# Variants of a minibinder against a bacterial DNA-binding protein

The binder covered an arginine-rich surface of helices, loops and strands on its target, a bacterial DNA-binding protein or one domain of it.

Target sequence: MNTEQIIQSWHEPALHTLGSLLSVRKANLRKINRDENNAMVLQQEFIESLMNYHRISLWQASEIAASLVRAGRVARYGRFLQIKEGVA

Starting minibinder (91 residues): DNNKDPVLVILDITKVKEGGETSQKIPFGDSTFDVAQRFEDGKRYVSIVEILPDGSRLLVAEAKFDSEGNLLEEENLSPDIDFTIILEPLN

All structures and effects on binding were computational judgements drawn from a predicted interface, and none was measured.

In the starting model, R57 and L59 in binder strand 5 formed backbone hydrogen bonds with target M40 and N38. Binder E21, D34 and E50 formed salt bridges with target R76, R79 and R34, respectively. Each variant was made from, and compared with, the best design so far (the incumbent). All mutations were in the binder.

1. The A36V/S47T/R57E variant's predicted engagement with the target faded. Binder R57 had formed a salt bridge with target E45, while binder S47 had rested against target Y77 and binder A36 had grazed target G78. Glutamate at 57 may have repelled E45, but the variant could not be placed reliably, and no single mutation could be blamed. The starting design remained the incumbent.

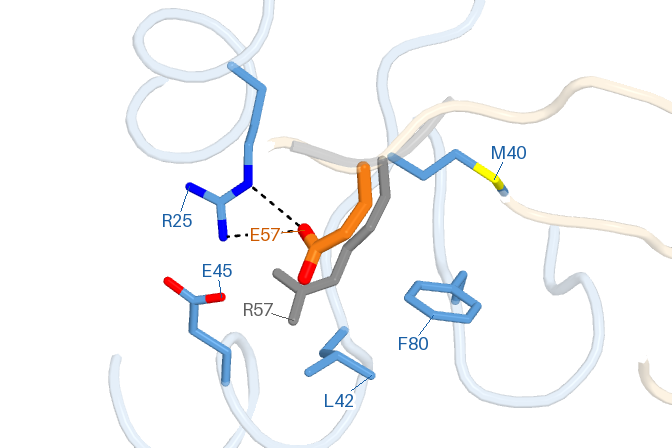
R57E with target R25, M40, E45 and F80; the old side chain is gray, the new one orange and target residues blue. Dashes in these pictures mark polar contacts in a single prediction; the discussion ignores those that don't recur across predictions.

2. Relative to the incumbent, E62K was predicted to bind far better. At this strand 5 position, glutamate and lysine both lay against target Y77 and hydrogen-bonded to it, so the contacts did not explain the large gain. One possibility was that a cation suited the electron-rich tyrosine ring better than a carboxylate did. E62K was carried forward.

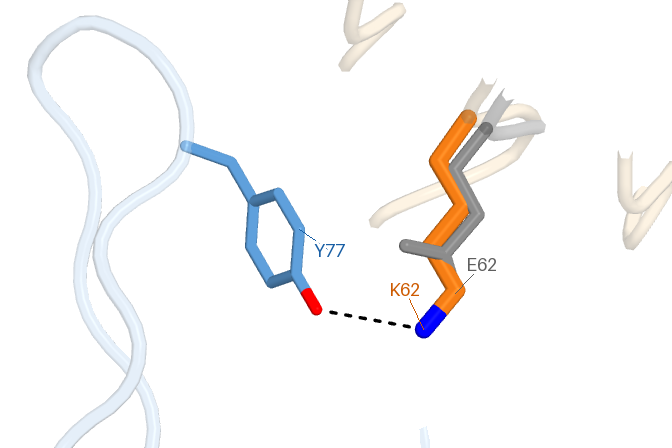
E62K beside target Y77.

3. The L52P variant's affinity was estimated to be lower than the incumbent's. In strand 4, leucine had skimmed target L29, I32 and R34. The proline and binder D54 both settled against I32, while binder R57 lost its packing with target M40. Proline lacks a backbone amide hydrogen and may have distorted the strand. Leucine was retained.

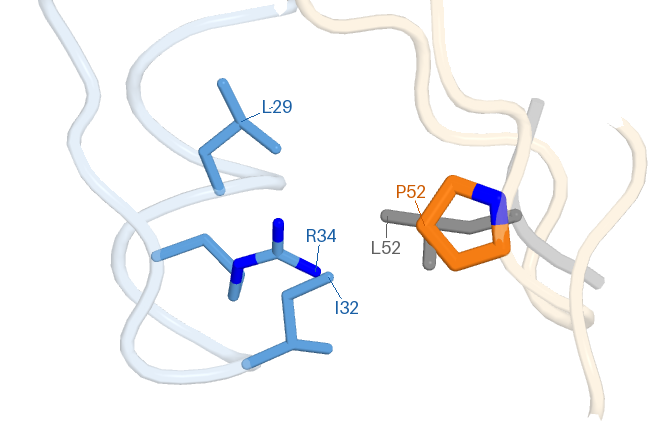
L52P near target L29, I32 and R34.

4. With S23I, predicted binding improved. Serine in strand 2 had only just reached target R79, whereas isoleucine fitted against both G78 and R79 of that target loop. The larger, nonpolar side chain probably buried more of the loop, and its branched shape is well suited to a strand. This variant became the incumbent.

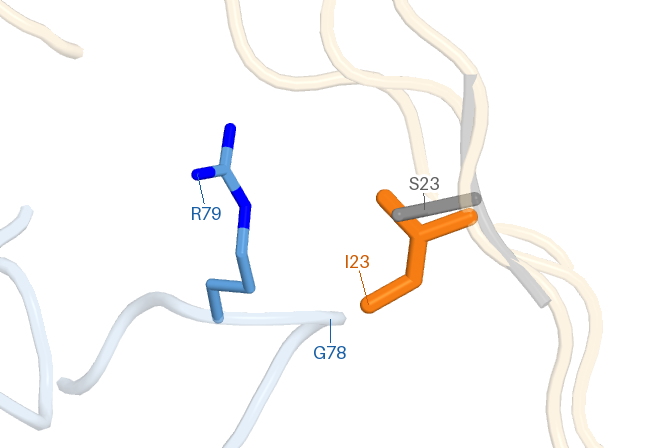
S23I beside target G78 and R79.

5. The modelled engagement of I23T/R44H/L52F fell sharply. Binder T23 exchanged packing against target G78 and R79 for a hydrogen bond to R79. Binder F52 reached target R34 as well as I32, and position 44 made no lasting contact in either form. Loss of the isoleucine packing plausibly contributed, although its share was not isolated. The variant was discarded.

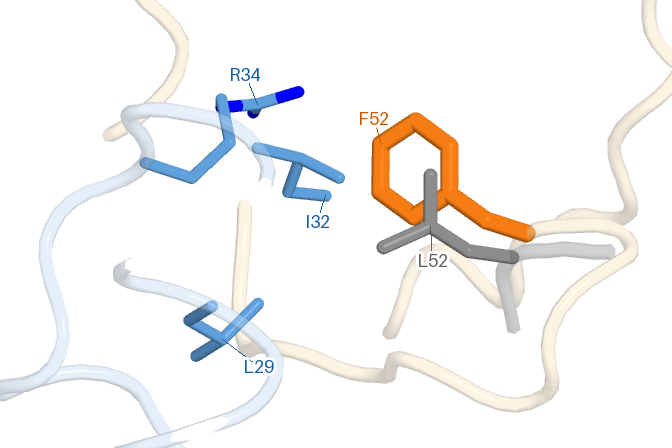
L52F near target L29, I32 and R34.

6. Compared with the incumbent, A36S/S56T/L58I was expected to bind worse. Binder T56 turned glancing contacts into a hydrogen bond with target N28 and packing with target L29, while positions 36 and 58 kept their partners. Elsewhere, packing was lost between binder I51 and target F80, and between binder R57 and target M40. These losses may have outweighed the gains, but could not be traced to one mutation. The incumbent stood.

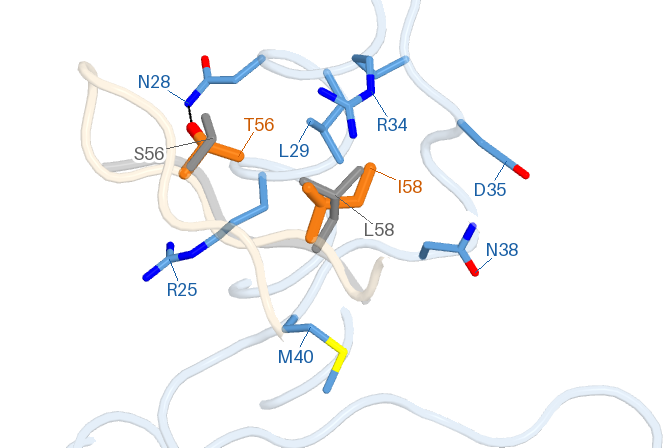
L58I and S56T among target N28, L29, R34 and N38.

7. The estimated affinity of E21K/R57T/P79I was far below the incumbent's. Binder K21 lost the salt bridge to target R76, and binder I79 lost the proline's contact with target R34. Binder T57 added a hydrogen bond to the target M40 backbone but gave up the salt bridge to target E45. Each mutation removed an interaction, so the cost may have been cumulative. None was kept.

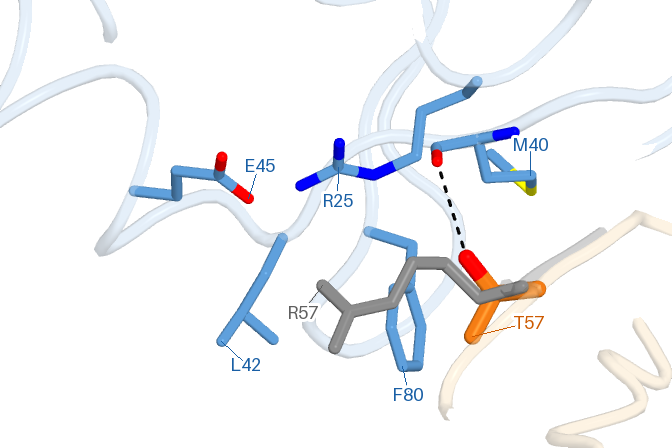
R57T with target R25, M40, E45 and F80.

8. With S47E/V49F/K62V, computed binding suffered severely. Binder S47 and K62 had both contacted target Y77, and binder V49 had nestled against target M40 and F80. Phenylalanine may have been too bulky there, and valine removed the lysine favored in variant 2. No dependable bound arrangement emerged to test either idea, and the incumbent was unchanged.

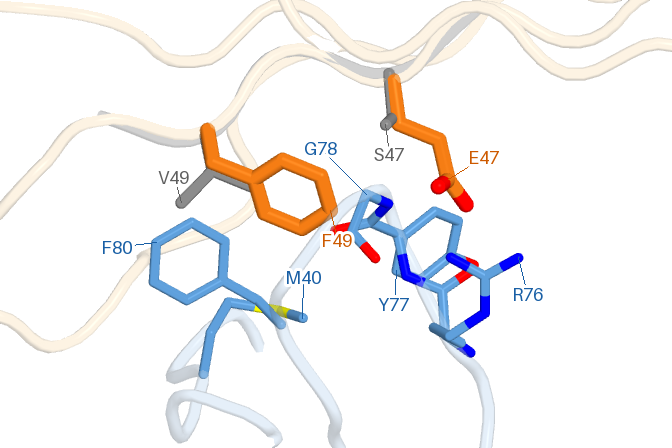
V49F and S47E laid onto the earlier design's pose, with target M40, Y77 and F80.

9. The S56T/R57A/S78A variant's predicted engagement intensified. In strand 5, binder T56 lay against target R25 and L29 and hydrogen-bonded to target N28, where serine had made only marginal contact. Binder A57 lost the salt bridge to target E45 but kept the backbone hydrogen bond to target M40 and contact with target F80. It also removed a positive charge near R25, possibly relieving repulsion. Binder loop position 78 stayed off the interface. All three mutations were carried forward, with their separate contributions unresolved.

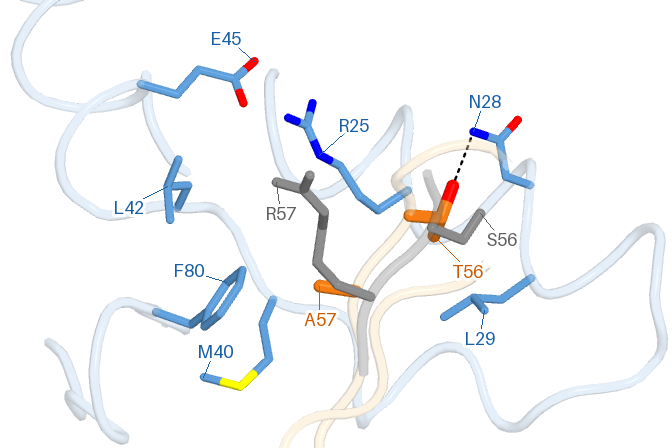
R57A and S56T with target R25, N28, L29, M40, E45 and F80.

10. Relative to the new incumbent, K25E/S47E/I51E was predicted to bind worse. Binder E25 replaced a like-charge pairing with a salt bridge to target R79, and binder E47 still met target Y77. However, binder E51 only brushed target F80, against which isoleucine had packed, and binder K62 lost its packing with Y77. Poorer contact with these aromatic residues may have outweighed the new ion pair. The variant was dropped.

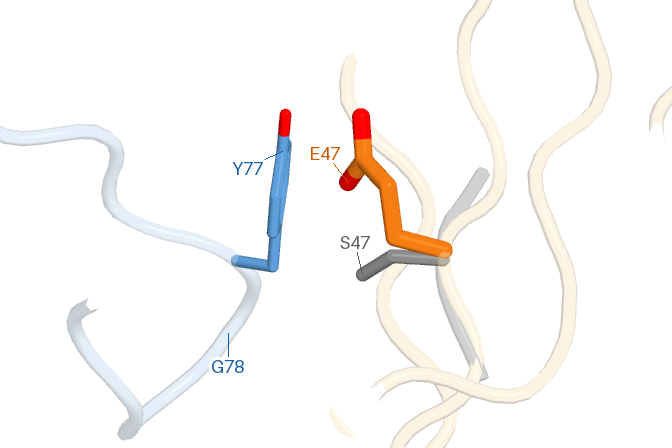
S47E beside target Y77 and G78.

11. The affinity of T56W/A57T/P79D was estimated to be lower than the incumbent's. Binder W56 reached target V24 but lost the contact with target L29 and the hydrogen bond to target N28. Binder T57 added a hydrogen bond to the target M40 backbone, while binder D79 lost hold of target R34. The losses at either 56 or 79 could have accounted for the decline, and the incumbent remained.

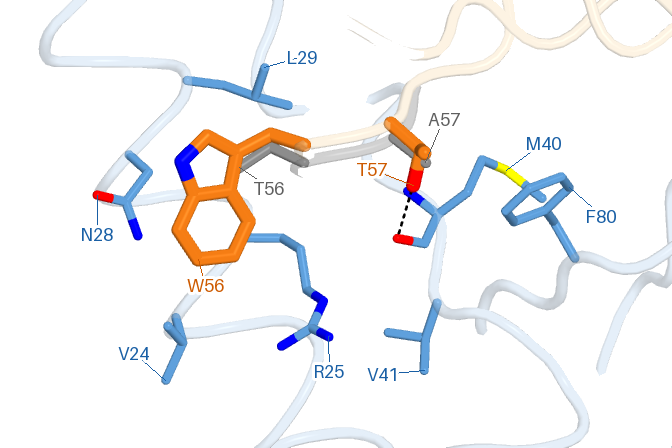
A57T and T56W with target V24, R25, N28, L29, M40 and F80.

12. With L58I alone, predicted binding was essentially unaffected. Both isomers fitted against target L29, R34 and N38, and binder A57 gained packing with target M40. The site apparently accepted either branching pattern, suggesting that L58I had not by itself caused the decline in variant 6, although the background differed. Leucine was kept.

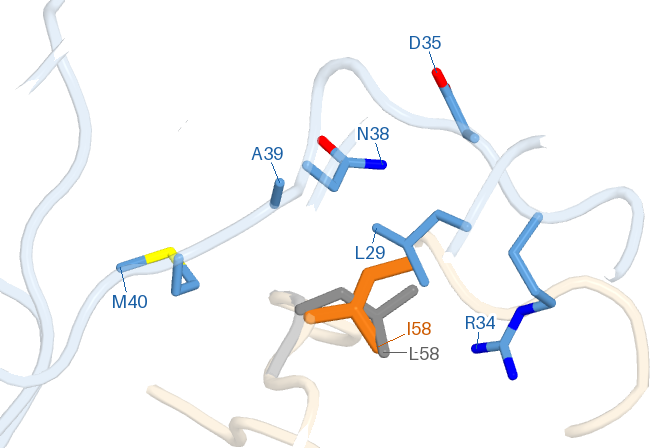
L58I among target L29, R34, N38 and M40.

13. The R44F variant's modelled engagement remained steady. Neither side chain at this strand 4 position made persistent contact with the target, which probably explained the tolerance of so large a chemical change. Binder V49 lost its packing with target M40 at no evident cost. The mutation was not adopted.

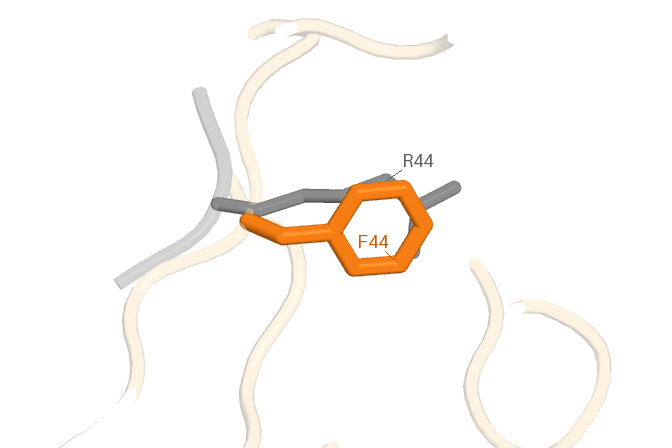
R44F, with no target residue close enough to be drawn.

14. Against the incumbent, L77G was expected to bind worse. This binder loop leucine had leaned on target N38, and glycine had no side chain with which to do so. Binder V49 also lost contact with target M40, but that loss had been tolerated in variant 13. The missing leucine contact or a more flexible loop was therefore the likelier cause. Leucine was retained.

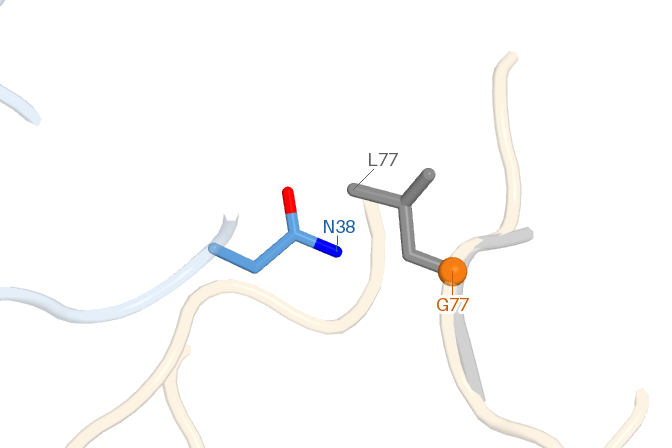
L77G beside target N38.

15. The D54I variant's estimated affinity was close to the incumbent's. In this binder loop, aspartate and isoleucine each merely grazed target N28. The position seemed too peripheral for a hydrophobic side chain to bury useful surface, and aspartate stayed.

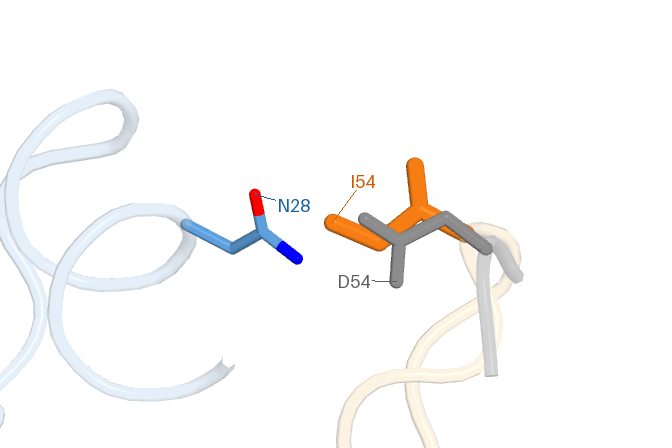
D54I near target N28.

16. With T56M/K62Q/L77R, computed binding suffered. Binder M56 touched target N28 and L29 but lost the N28 hydrogen bond and the contact with target R25. Binder Q62 scarcely reached target Y77, against which lysine had rested. Binder R77 kept contact with target N38 and added a hydrogen bond to it, apparently too little to compensate. The individual effects were not separated, and the variant was set aside.

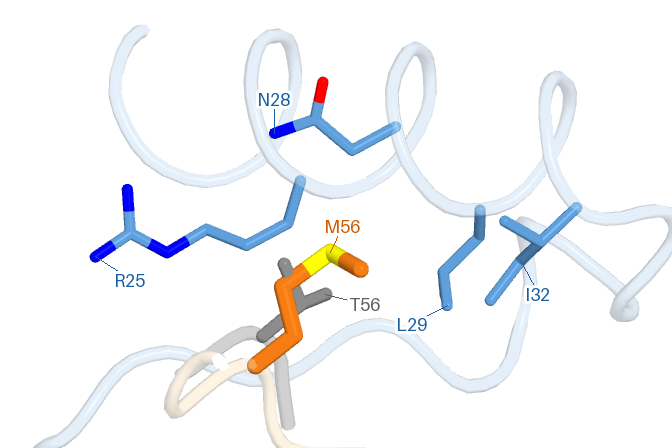
T56M with target R25, N28, L29 and I32.

17. The V49N variant's predicted engagement held steady. Valine in strand 4 had contacted target M40 and F80. Asparagine kept F80, lost M40 and hydrogen-bonded to the backbone of target Y77. The new polar contact may have balanced the reduced nonpolar packing. Valine was kept.

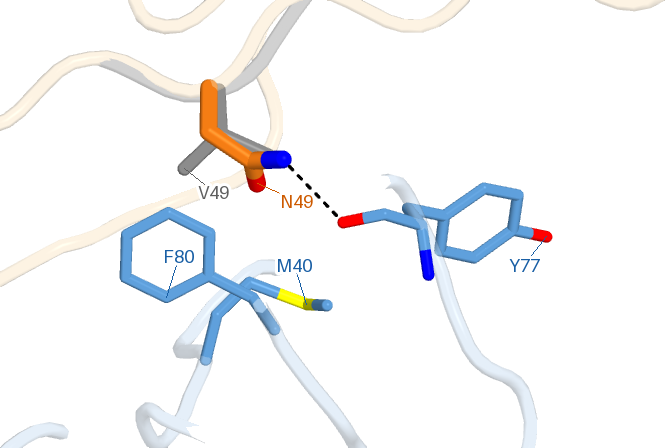
V49N among target M40, Y77 and F80.

18. Relative to the incumbent, D54S was predicted to bind about the same. Serine gave up the faint contact between the loop aspartate and target N28. Together with D54I, this suggested that the negative charge at binder position 54 contributed little. The incumbent was unchanged.

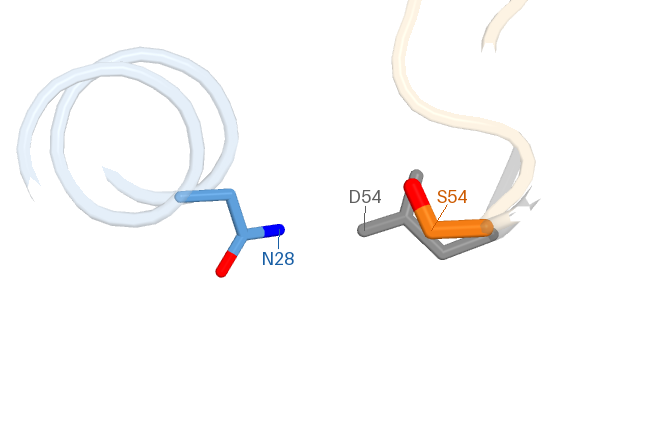
D54S near target N28.

The best design overall was variant 9, which carried S23I/S56T/R57A/E62K/S78A. It was predicted to bind far better than the starting design, and its interface was modelled with confidence.

Final sequence: DNNKDPVLVILDITKVKEGGETIQKIPFGDSTFDVAQRFEDGKRYVSIVEILPDGTALLVAKAKFDSEGNLLEEENLAPDIDFTIILEPLN

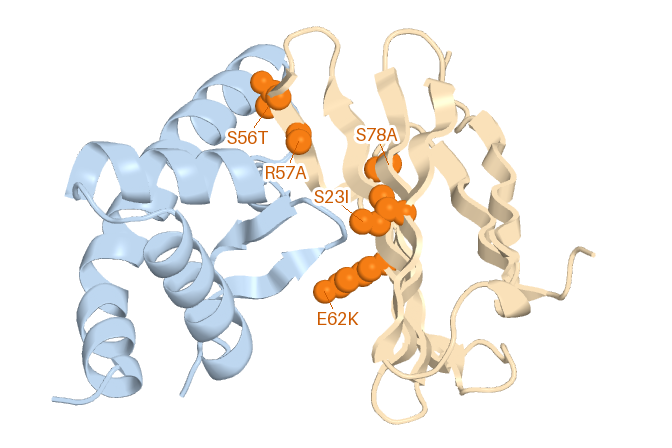
The final complex, with the target pale blue, the binder pale orange and side chains that differ from the start as orange spheres.

The predictions favored a binder whose strand 5 paired with the backbone of target N38 and M40, with acidic residues at binder positions 21, 34 and 50 facing target arginines. The clearest preferences, each isolated by a single mutation, were lysine over glutamate at 62 against target Y77, isoleucine over serine at 23 against target G78 and R79, and leucine over glycine at 77 against target N38. Threonine at 56 and alanine at 57 were favored as part of a group. Binder position 58 accepted leucine or isoleucine, 49 accepted valine or asparagine, and 44 and 54 tolerated the substitutions tried.

The predictions disfavored proline at binder position 52. Less certainly, because the mutations came in groups, they also argued against bulky residues at 49 or 56, glutamate at 47, 51 or 57, and replacement of binder E21 or P79. On this surface, a new hydrogen bond or salt bridge was generally not enough to improve predicted binding when existing packing was lost along with it.